# Side-chain changes in a minibinder against a bacterial pseudouridine synthase

The target was a bacterial pseudouridine synthase, an enzyme that converts uridine in RNA to pseudouridine.

Target sequence: MKNKSYYITYKPYNVINQFTGEEGQITLASLFDFPKDVYPVGRLDLDSEGLLLLTNDTTINNRLLNPKFKHEKEYWIQVDGEINEEALAKLRKGVKIRIDKKELTTRPAKAEKLTETPDLPERNPPIRFRANIPTSWISLTITEGKKHQVRKMTAAVGFPTLRLVRVRMQGLYLENMQIGEVRELEESEVFEKLFGQ

Starting minibinder, 86 residues: MKEELKEFRKKYPKEIEKLKALRKEHEPIPEEDKELLAFQEKLVDAIAKQLPDLDKDYYRDEEDRDVNMFMLFGVLEAFFEELDEQ

This is the structural model for those sequences.
Amino acid sequence: MKNKSYYITYKPYNVINQFTGEEGQITLASLFDFPKDVYPVGRLDLDSEGLLLLTNDTTINNRLLNPKFKHEKEYWIQVDGEINEEALAKLRKGVKIRIDKKELTTRPAKAEKLTETPDLPERNPPIRFRANIPTSWISLTITEGKKHQVRKMTAAVGFPTLRLVRVRMQGLYLENMQIGEVRELEESEVFEKLFGQ
Amino acid sequence: MKEELKEFRKKYPKEIEKLKALRKEHEPIPEEDKELLAFQEKLVDAIAKQLPDLDKDYYRDEEDRDVNMFMLFGVLEAFFEELDEQ
């Protein structure tokens, strides 16, 4: 009987979503001495931050990677400009984006402007402050995950992404984790939060 | 689907054992192992037969090859476990 391990991390900006890389690249290996058979489930882009689940339990891989189950992923996004309701409505309805020479319309999504700056640690390096150029924050929840999808969606509605943080997968939340923090979770908590079990 | 999975396992035993060993030890896929690198397409196709809605182009991306191959290999291992339990 093989011991199962479950970890979550706040993946930092500019950390690649794997354990090996070229010289000068920062990898997940820098965050924690993960057991050798533990791997991330899903991925976050190099320039994205936030919640990443890692496990050696391949049943979680199968359930989370199968697109028919439409698992929710929620992002908090700082965008360039003061986003308006017209743009939010487009994000909710579905946005035409291009991925690898293919056009697709994104699935219906939840999108809301955050009324206050979210309680997140400052990114390292910080987003450049520009006193006369507004930014705004939104929450976007999607049930798919094409390459660079969130960044393409916000750009398509006229509000390019400046900072992108995944804060939730199903019922599993980033909460008050510090950047680069790693937490080990019990199996029962993981299955309840991801699958309601 | 079960017969296709059995045939796949029989056809690529070396590649499967190599990926299993590399994944278990957090080792990179060696750039010089051209047969193992070429296995990415076969692995994507095999998983797509079991998961018809899989975004094959997403997992064929060479930029993210190692992470994609190791994620899909985990799924393949789960299918093999189901097969062996029957």

The site on the target comprised loops around Phe19 and Tyr39, a largely helical stretch from Thr58 to Lys68, and a basic group of Arg43, Lys102, Lys146 and Lys147. All structures and binding effects described here were computed, not measured. Each mutant was made from the best design so far, the current lead, and compared with it.

## Mutant 1: Leu51→Met

The binder's Leu51, in a loop, rested against target Asn66. Methionine was predicted to leave binding about the same. It reached target Asn62 as well as Asn66, but the starting design remained the current lead.

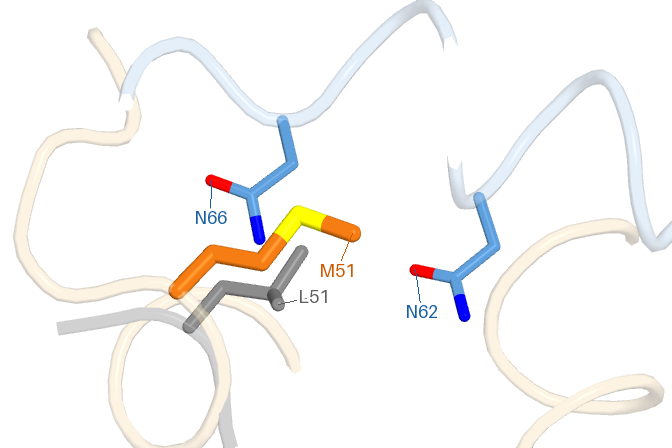
Leu51→Met beside target Asn62 and Asn66, with the old side chain gray, the new one orange and target residues blue. The close-ups each come from a single predicted structure, whose polar contacts are dashed; some don't hold up in repeat predictions, and the text doesn't count them.

## Mutant 2: Glu63→Gln + Val75→Leu

Binder loop residue Glu63 formed a salt bridge with target Lys147, while Val75 in helix 5 touched target Asn61. No clear difference in binding was predicted. Gln63 had no steady partner, and Leu75 spread across target Asn61, Asn62 and Leu65. Added packing may have offset the lost charge pair.

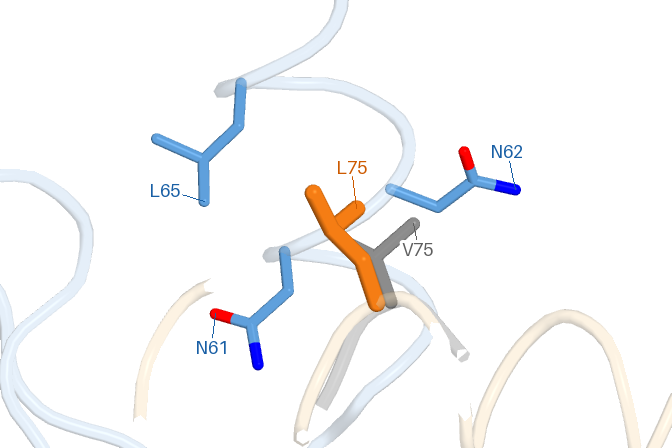
Val75→Leu with target Asn61, Asn62 and Leu65.

## Mutant 3: Tyr59→Phe

Tyr59, in binder helix 4, only grazed target Leu65. The mutant was expected to bind much like the current lead. Phe59 settled against Leu65, but binder Asn68 lost its hydrogen bond to target Arg43 and binder Ala78 left target Thr58, possibly cancelling any gain.

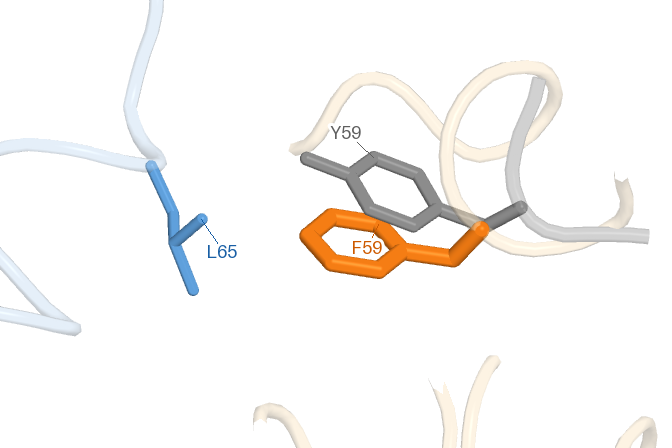
Tyr59→Phe beside target Leu65.

## Mutant 4: Leu51→Phe + Asp66→Gly

Binder Leu51 touched target Asn66, and Asp66 in helix 5 brushed target Gln18. Predicted binding held steady. Phe51 and binder Val75 both picked up target Leu65, while Gly66 stayed at the margin. The extra contacts brought no evident benefit.

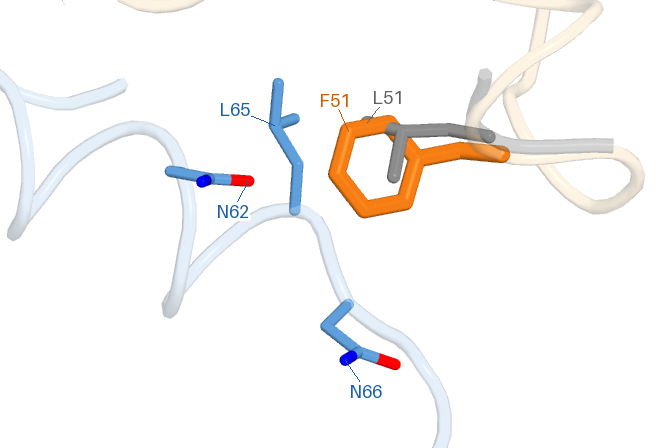
Leu51→Phe with target Asn62, Leu65 and Asn66.

## Mutant 5: Val67→Ile

Val67, in binder helix 5, lay just within reach of target Asn17, Gln18 and Arg43. Isoleucine was predicted to be neutral for binding. It met target Pro40, and binder Glu25 gained a salt bridge to target Lys36, apparently to little effect.

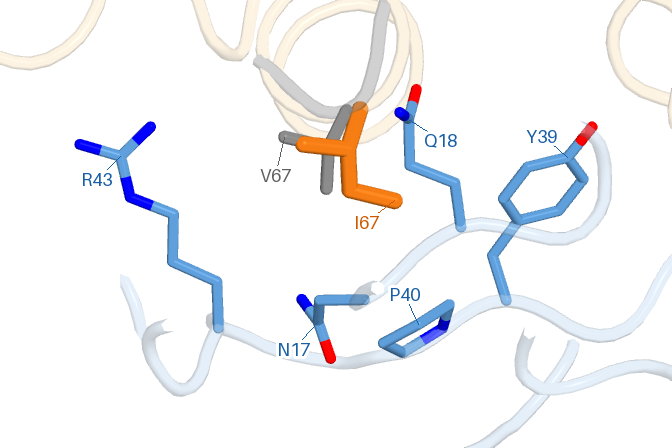
Val67→Ile among target Asn17, Gln18, Tyr39, Pro40 and Arg43.

## Mutant 6: Tyr58→Asp

Tyr58, in binder helix 4, hydrogen-bonded to target Arg43 and lay against both Arg43 and Lys146. The change was predicted to improve binding, and this mutant became the current lead.

Asp58 made a backbone hydrogen bond with Arg43 and a salt bridge with Lys146. Elsewhere, binder Glu25 and Asp64 paired with target Lys36 and Lys147, respectively, and binder Val75 reached target Leu65, although Asp64 no longer packed against Arg43. A carboxylate probably suited this basic patch better than a neutral ring.

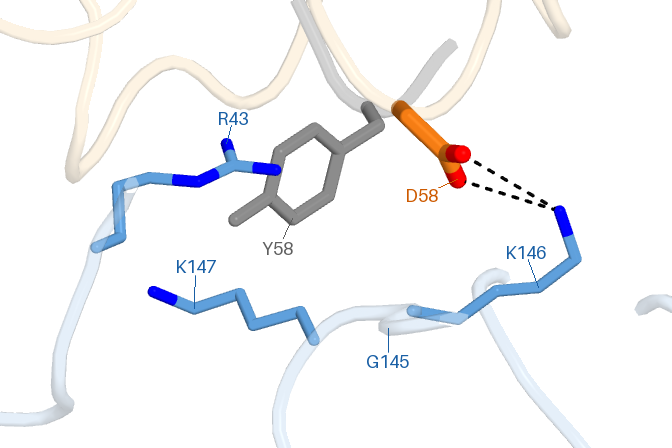
Tyr58→Asp with target Arg43, Lys146 and Lys147.

## Mutant 7: Glu25→Leu

Binder loop residue Glu25 now held a salt bridge to target Lys36. Replacing it made no appreciable difference to predicted binding. Leu25 scarcely reached the lysine, suggesting that the bridge contributed little, as is common when water competes for both charges.

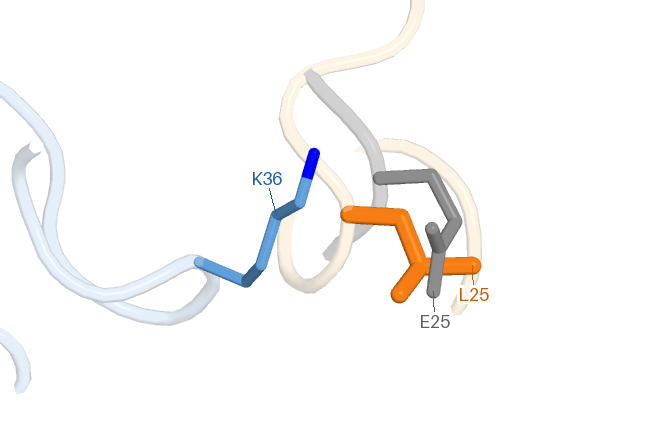
Glu25→Leu beside target Lys36.

## Mutant 8: Val67→Leu

In the current lead, binder Val67 sat against target Gln18 and Arg43. The leucine mutant was expected to be a far weaker binder, and it could not be placed reliably on the target. Since isoleucine had been tolerated in the starting design, shape may have mattered more than size: valine and isoleucine branch at the β-carbon, leucine one carbon farther out.

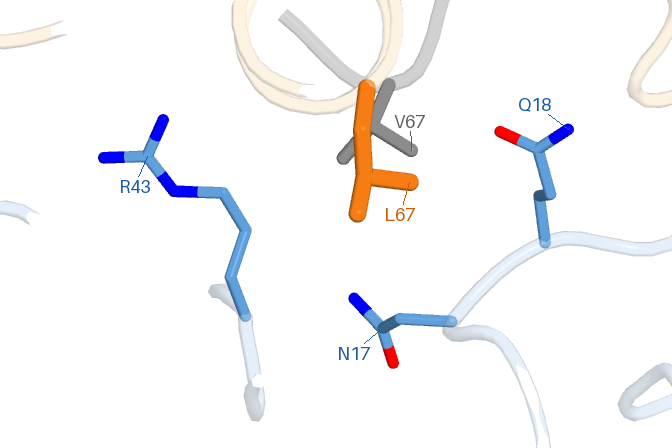
Val67→Leu laid onto the earlier design's pose, with target Asn17, Gln18 and Arg43.

## Mutant 9: Asp58→Glu + Phe70→Met

Binder Asp58 engaged target Arg43 and Lys146, and Phe70 in helix 5 leaned on target Tyr39. Together, the changes were predicted to leave binding essentially unaltered. Glu58 moved its salt bridge to Arg43 while still touching Lys146, and Met70 retained Tyr39. Keeping both the charge and the hydrophobic contact may have sufficed.

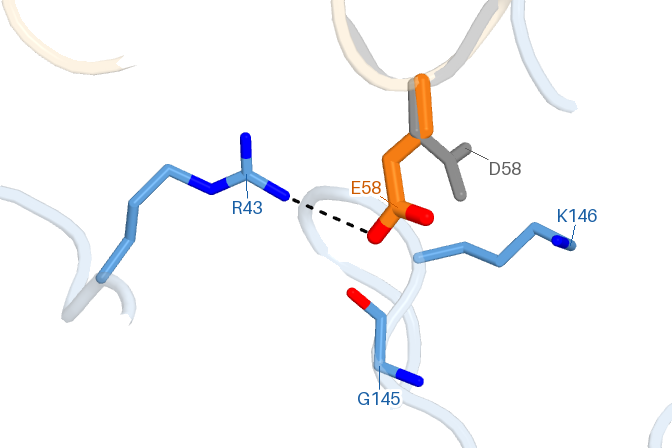
Asp58→Glu with target Arg43, Gly145 and Lys146.

## Mutant 10: Leu51→Met

Binder Leu51 still touched target Asn66, now in a design carrying Asp58. This time methionine was predicted to improve binding, and it was carried forward. Met51 again spanned target Asn62 and Asn66, while binder Phe79 lost contact with Asn62. Methionine had the same partners in mutant 1, so they did not explain the different outcome.

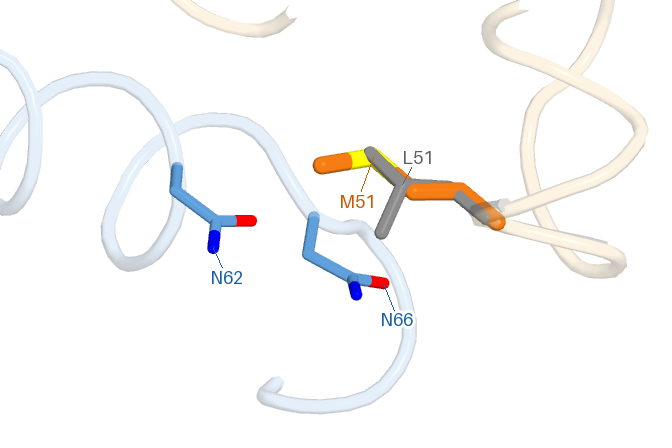
Leu51→Met with target Asn62 and Asn66.

## Mutant 11: Lys24→Asp + His26→Gly

Lys24, in binder helix 2, skimmed target Lys36 and Asp37. Binder loop residue His26 nestled against target Phe19 and Lys36 and hydrogen-bonded to the backbone of Lys36 and Val38. The pair was predicted to impair binding severely, and no dependable model of the complex emerged. Losing the histidine ring was a plausible cause, though the two changes were not separated.

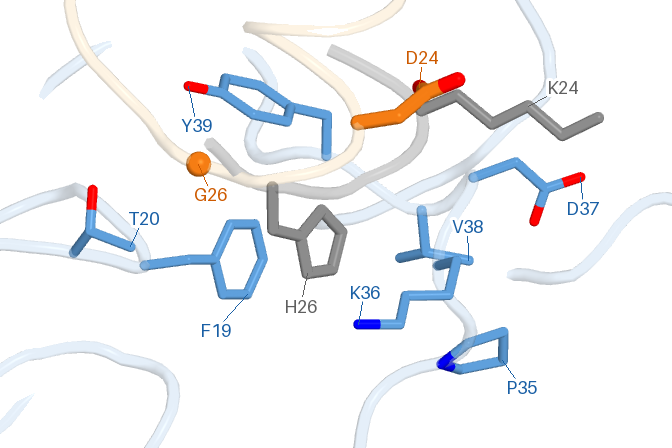
Lys24→Asp + His26→Gly laid onto the earlier design's pose, near target Phe19, Lys36, Asp37 and Val38.

## Mutant 12: Asp64→Asn + Glu77→Leu

Binder loop residue Asp64 formed a salt bridge with target Lys147, while Glu77 in helix 5 hardly met target Thr58. The mutant was expected to be a stronger binder and became the current lead.

Leu77 packed against Thr58, and binder Arg23 gained a backbone hydrogen bond with target Tyr39. Asn64 had no steady contact, and binder Asp61 also lost its bridge to Lys147. Nonpolar packing on the threonine may have outweighed these losses, but neither change was tested alone.

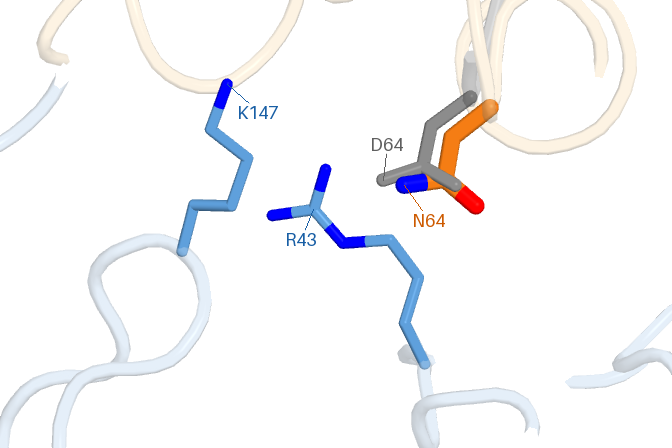
Asp64→Asn with target Arg43 and Lys147.

## Mutant 13: Tyr59→Phe

Binder Tyr59 now made only glancing contact with target Arg43. Removing its hydroxyl again left predicted binding about level. Phe59 met target Leu65 as before, a contact that seemed to add little in either background.

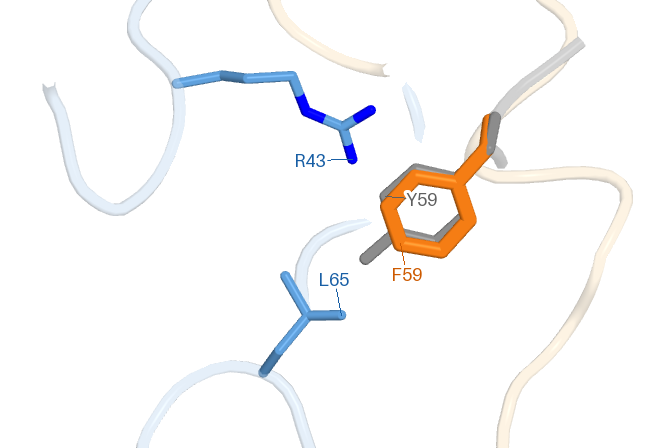
Tyr59→Phe with target Arg43 and Leu65.

## Mutant 14: Val75→Gln

Binder Val75 was seated against target Asn61, Asn62 and Leu65. Glutamine was predicted to impair binding. It hydrogen-bonded to the backbone and side chain of Asn62 but gave up the other partners, while binder Met51 reached Leu65. Given the earlier tolerance of leucine, nonpolar packing here was probably worth more than hydrogen bonds that required shedding water.

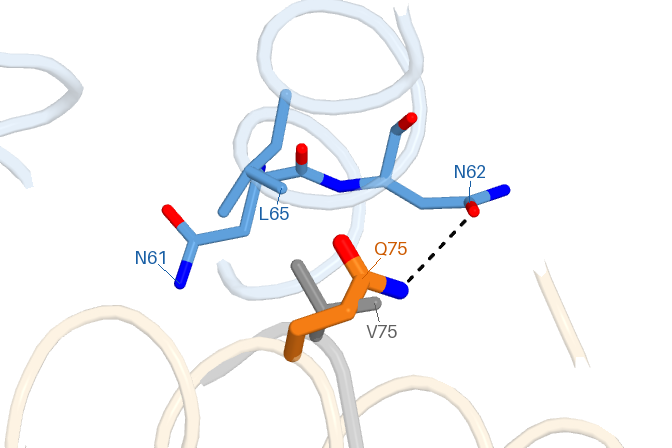
Val75→Gln with target Asn61, Asn62 and Leu65.

## Mutant 15: Met51→Arg + Tyr59→Ala

Binder Met51 lay across target Asn62 and Asn66, and Tyr59 lightly touched target Arg43. A much weaker binder was expected from this pair, with no trustworthy bound arrangement. Arginine may have been unwelcome near a basic surface, or removing the ring at 59 may have loosened the binder's own fold.

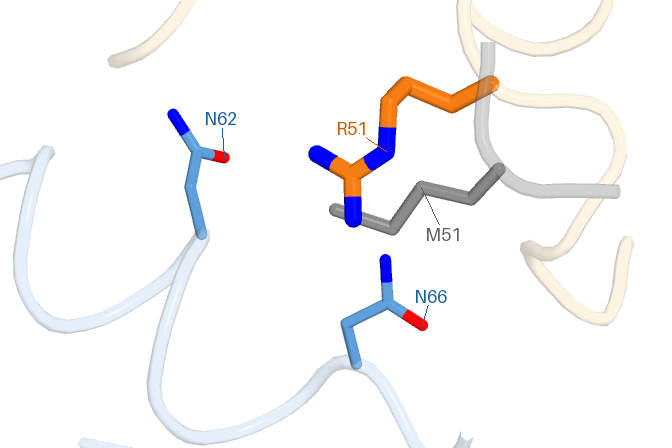
Met51→Arg with target Asn62 and Asn66.

## Mutant 16: Leu54→Pro

Binder loop residue Leu54 rested on target Pro67. The change was predicted to impair binding greatly. Pro54 had no lasting target contact, and binder Met51 lost both its asparagine partners. Binder Pro52 took over contact with Pro67, while binder Asp53 left it to pair with target Lys146, near the like charge of target Glu144. Proline's restricted backbone probably reshaped the loop.

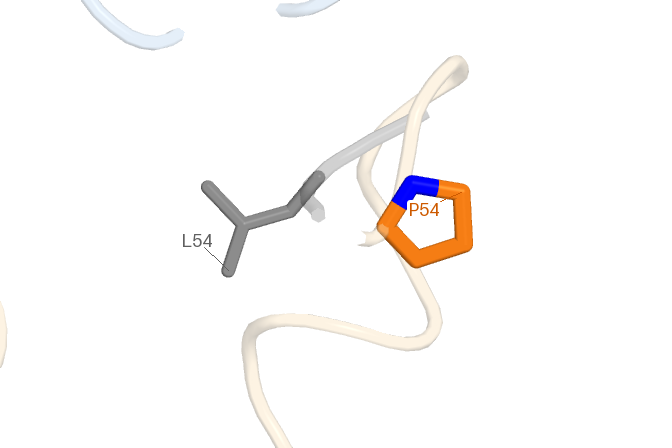
Leu54→Pro, with the old binder laid onto the new pose.

## Mutant 17: His26→Gly + Met71→Glu

Binder His26 touched target Phe19, Lys36 and Tyr39 and hydrogen-bonded to the backbone of Pro35, Lys36 and Val38. Met71, in binder helix 5, covered target Gly42, Arg43 and Leu65. The result was expected to be a far weaker binder.

Gly26 merely brushed target Thr20. Glu71 kept Gly42 and Leu65 and hydrogen-bonded to the Gly42 backbone, but lost Arg43. Both mutants lacking His26 fared badly, which implicated the histidine, although burying a charge at 71 could also have contributed.

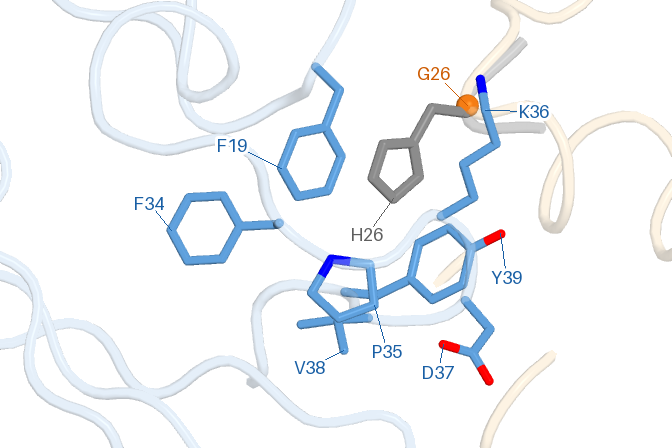
His26→Gly with target Phe19 and the loop from Phe34 to Tyr39.

## Mutant 18: Arg23→Met

Arg23, in binder helix 2, lay against target Tyr39 and made a backbone hydrogen bond with it. Methionine was predicted to improve binding and was kept. It preserved both interactions, while binder His26 gained a backbone hydrogen bond with Tyr39 and binder Ala78 reached target Asn62. Methionine may have supplied the same packing without bringing positive charge to a basic site.

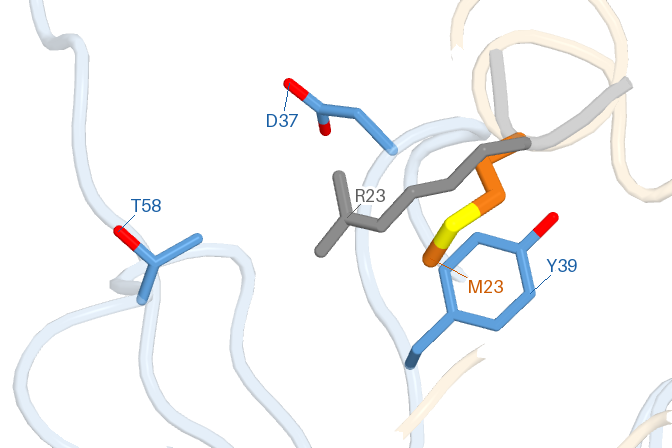
Arg23→Met with target Asp37, Tyr39 and Thr58.

## The final design

Mutant 18 was the best overall, carrying Arg23→Met + Leu51→Met + Tyr58→Asp + Asp64→Asn + Glu77→Leu. It was expected to be a far stronger binder than the starting design, and its interface was modelled with confidence.

Final sequence: MKEELKEFRKKYPKEIEKLKALMKEHEPIPEEDKELLAFQEKLVDAIAKQMPDLDKDDYRDEENRDVNMFMLFGVLLAFFEELDEQ

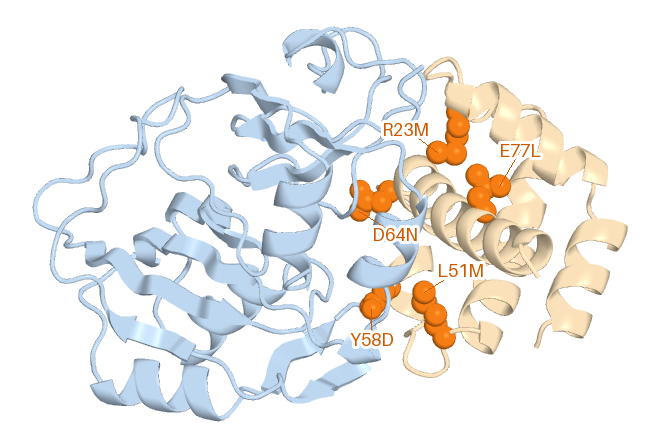
The final complex, with the target pale blue, the binder pale orange and side chains that differ from the start as orange spheres.

## What this target wants from a binder

At the target's Phe19 and Tyr39 loops, the predictions favored histidine at binder position 26, combining ring packing with hydrogen bonds to the target backbone, and methionine over arginine at 23. At the basic patch they favored an acid at binder position 58, accompanied by salt bridges from Asp55, Asp57, Asp61 and Glu63. Not every bridge was needed, since the acids at 25, 63 and 64 were each replaced in mutants with no predicted net loss.

Along the target's helical stretch, the predictions favored nonpolar binder side chains: methionine at 51 once Asp58 was present, valine or leucine at 75, and leucine at 77, tested only with Asn64. Binder Phe70 and Met71 supplied further packing.

The changes to avoid were proline at 54, leucine at 67 and glutamine at 75, along with the pairs that removed His26 or combined Arg51 with Ala59. Additional contacts alone were a poor guide to predicted binding.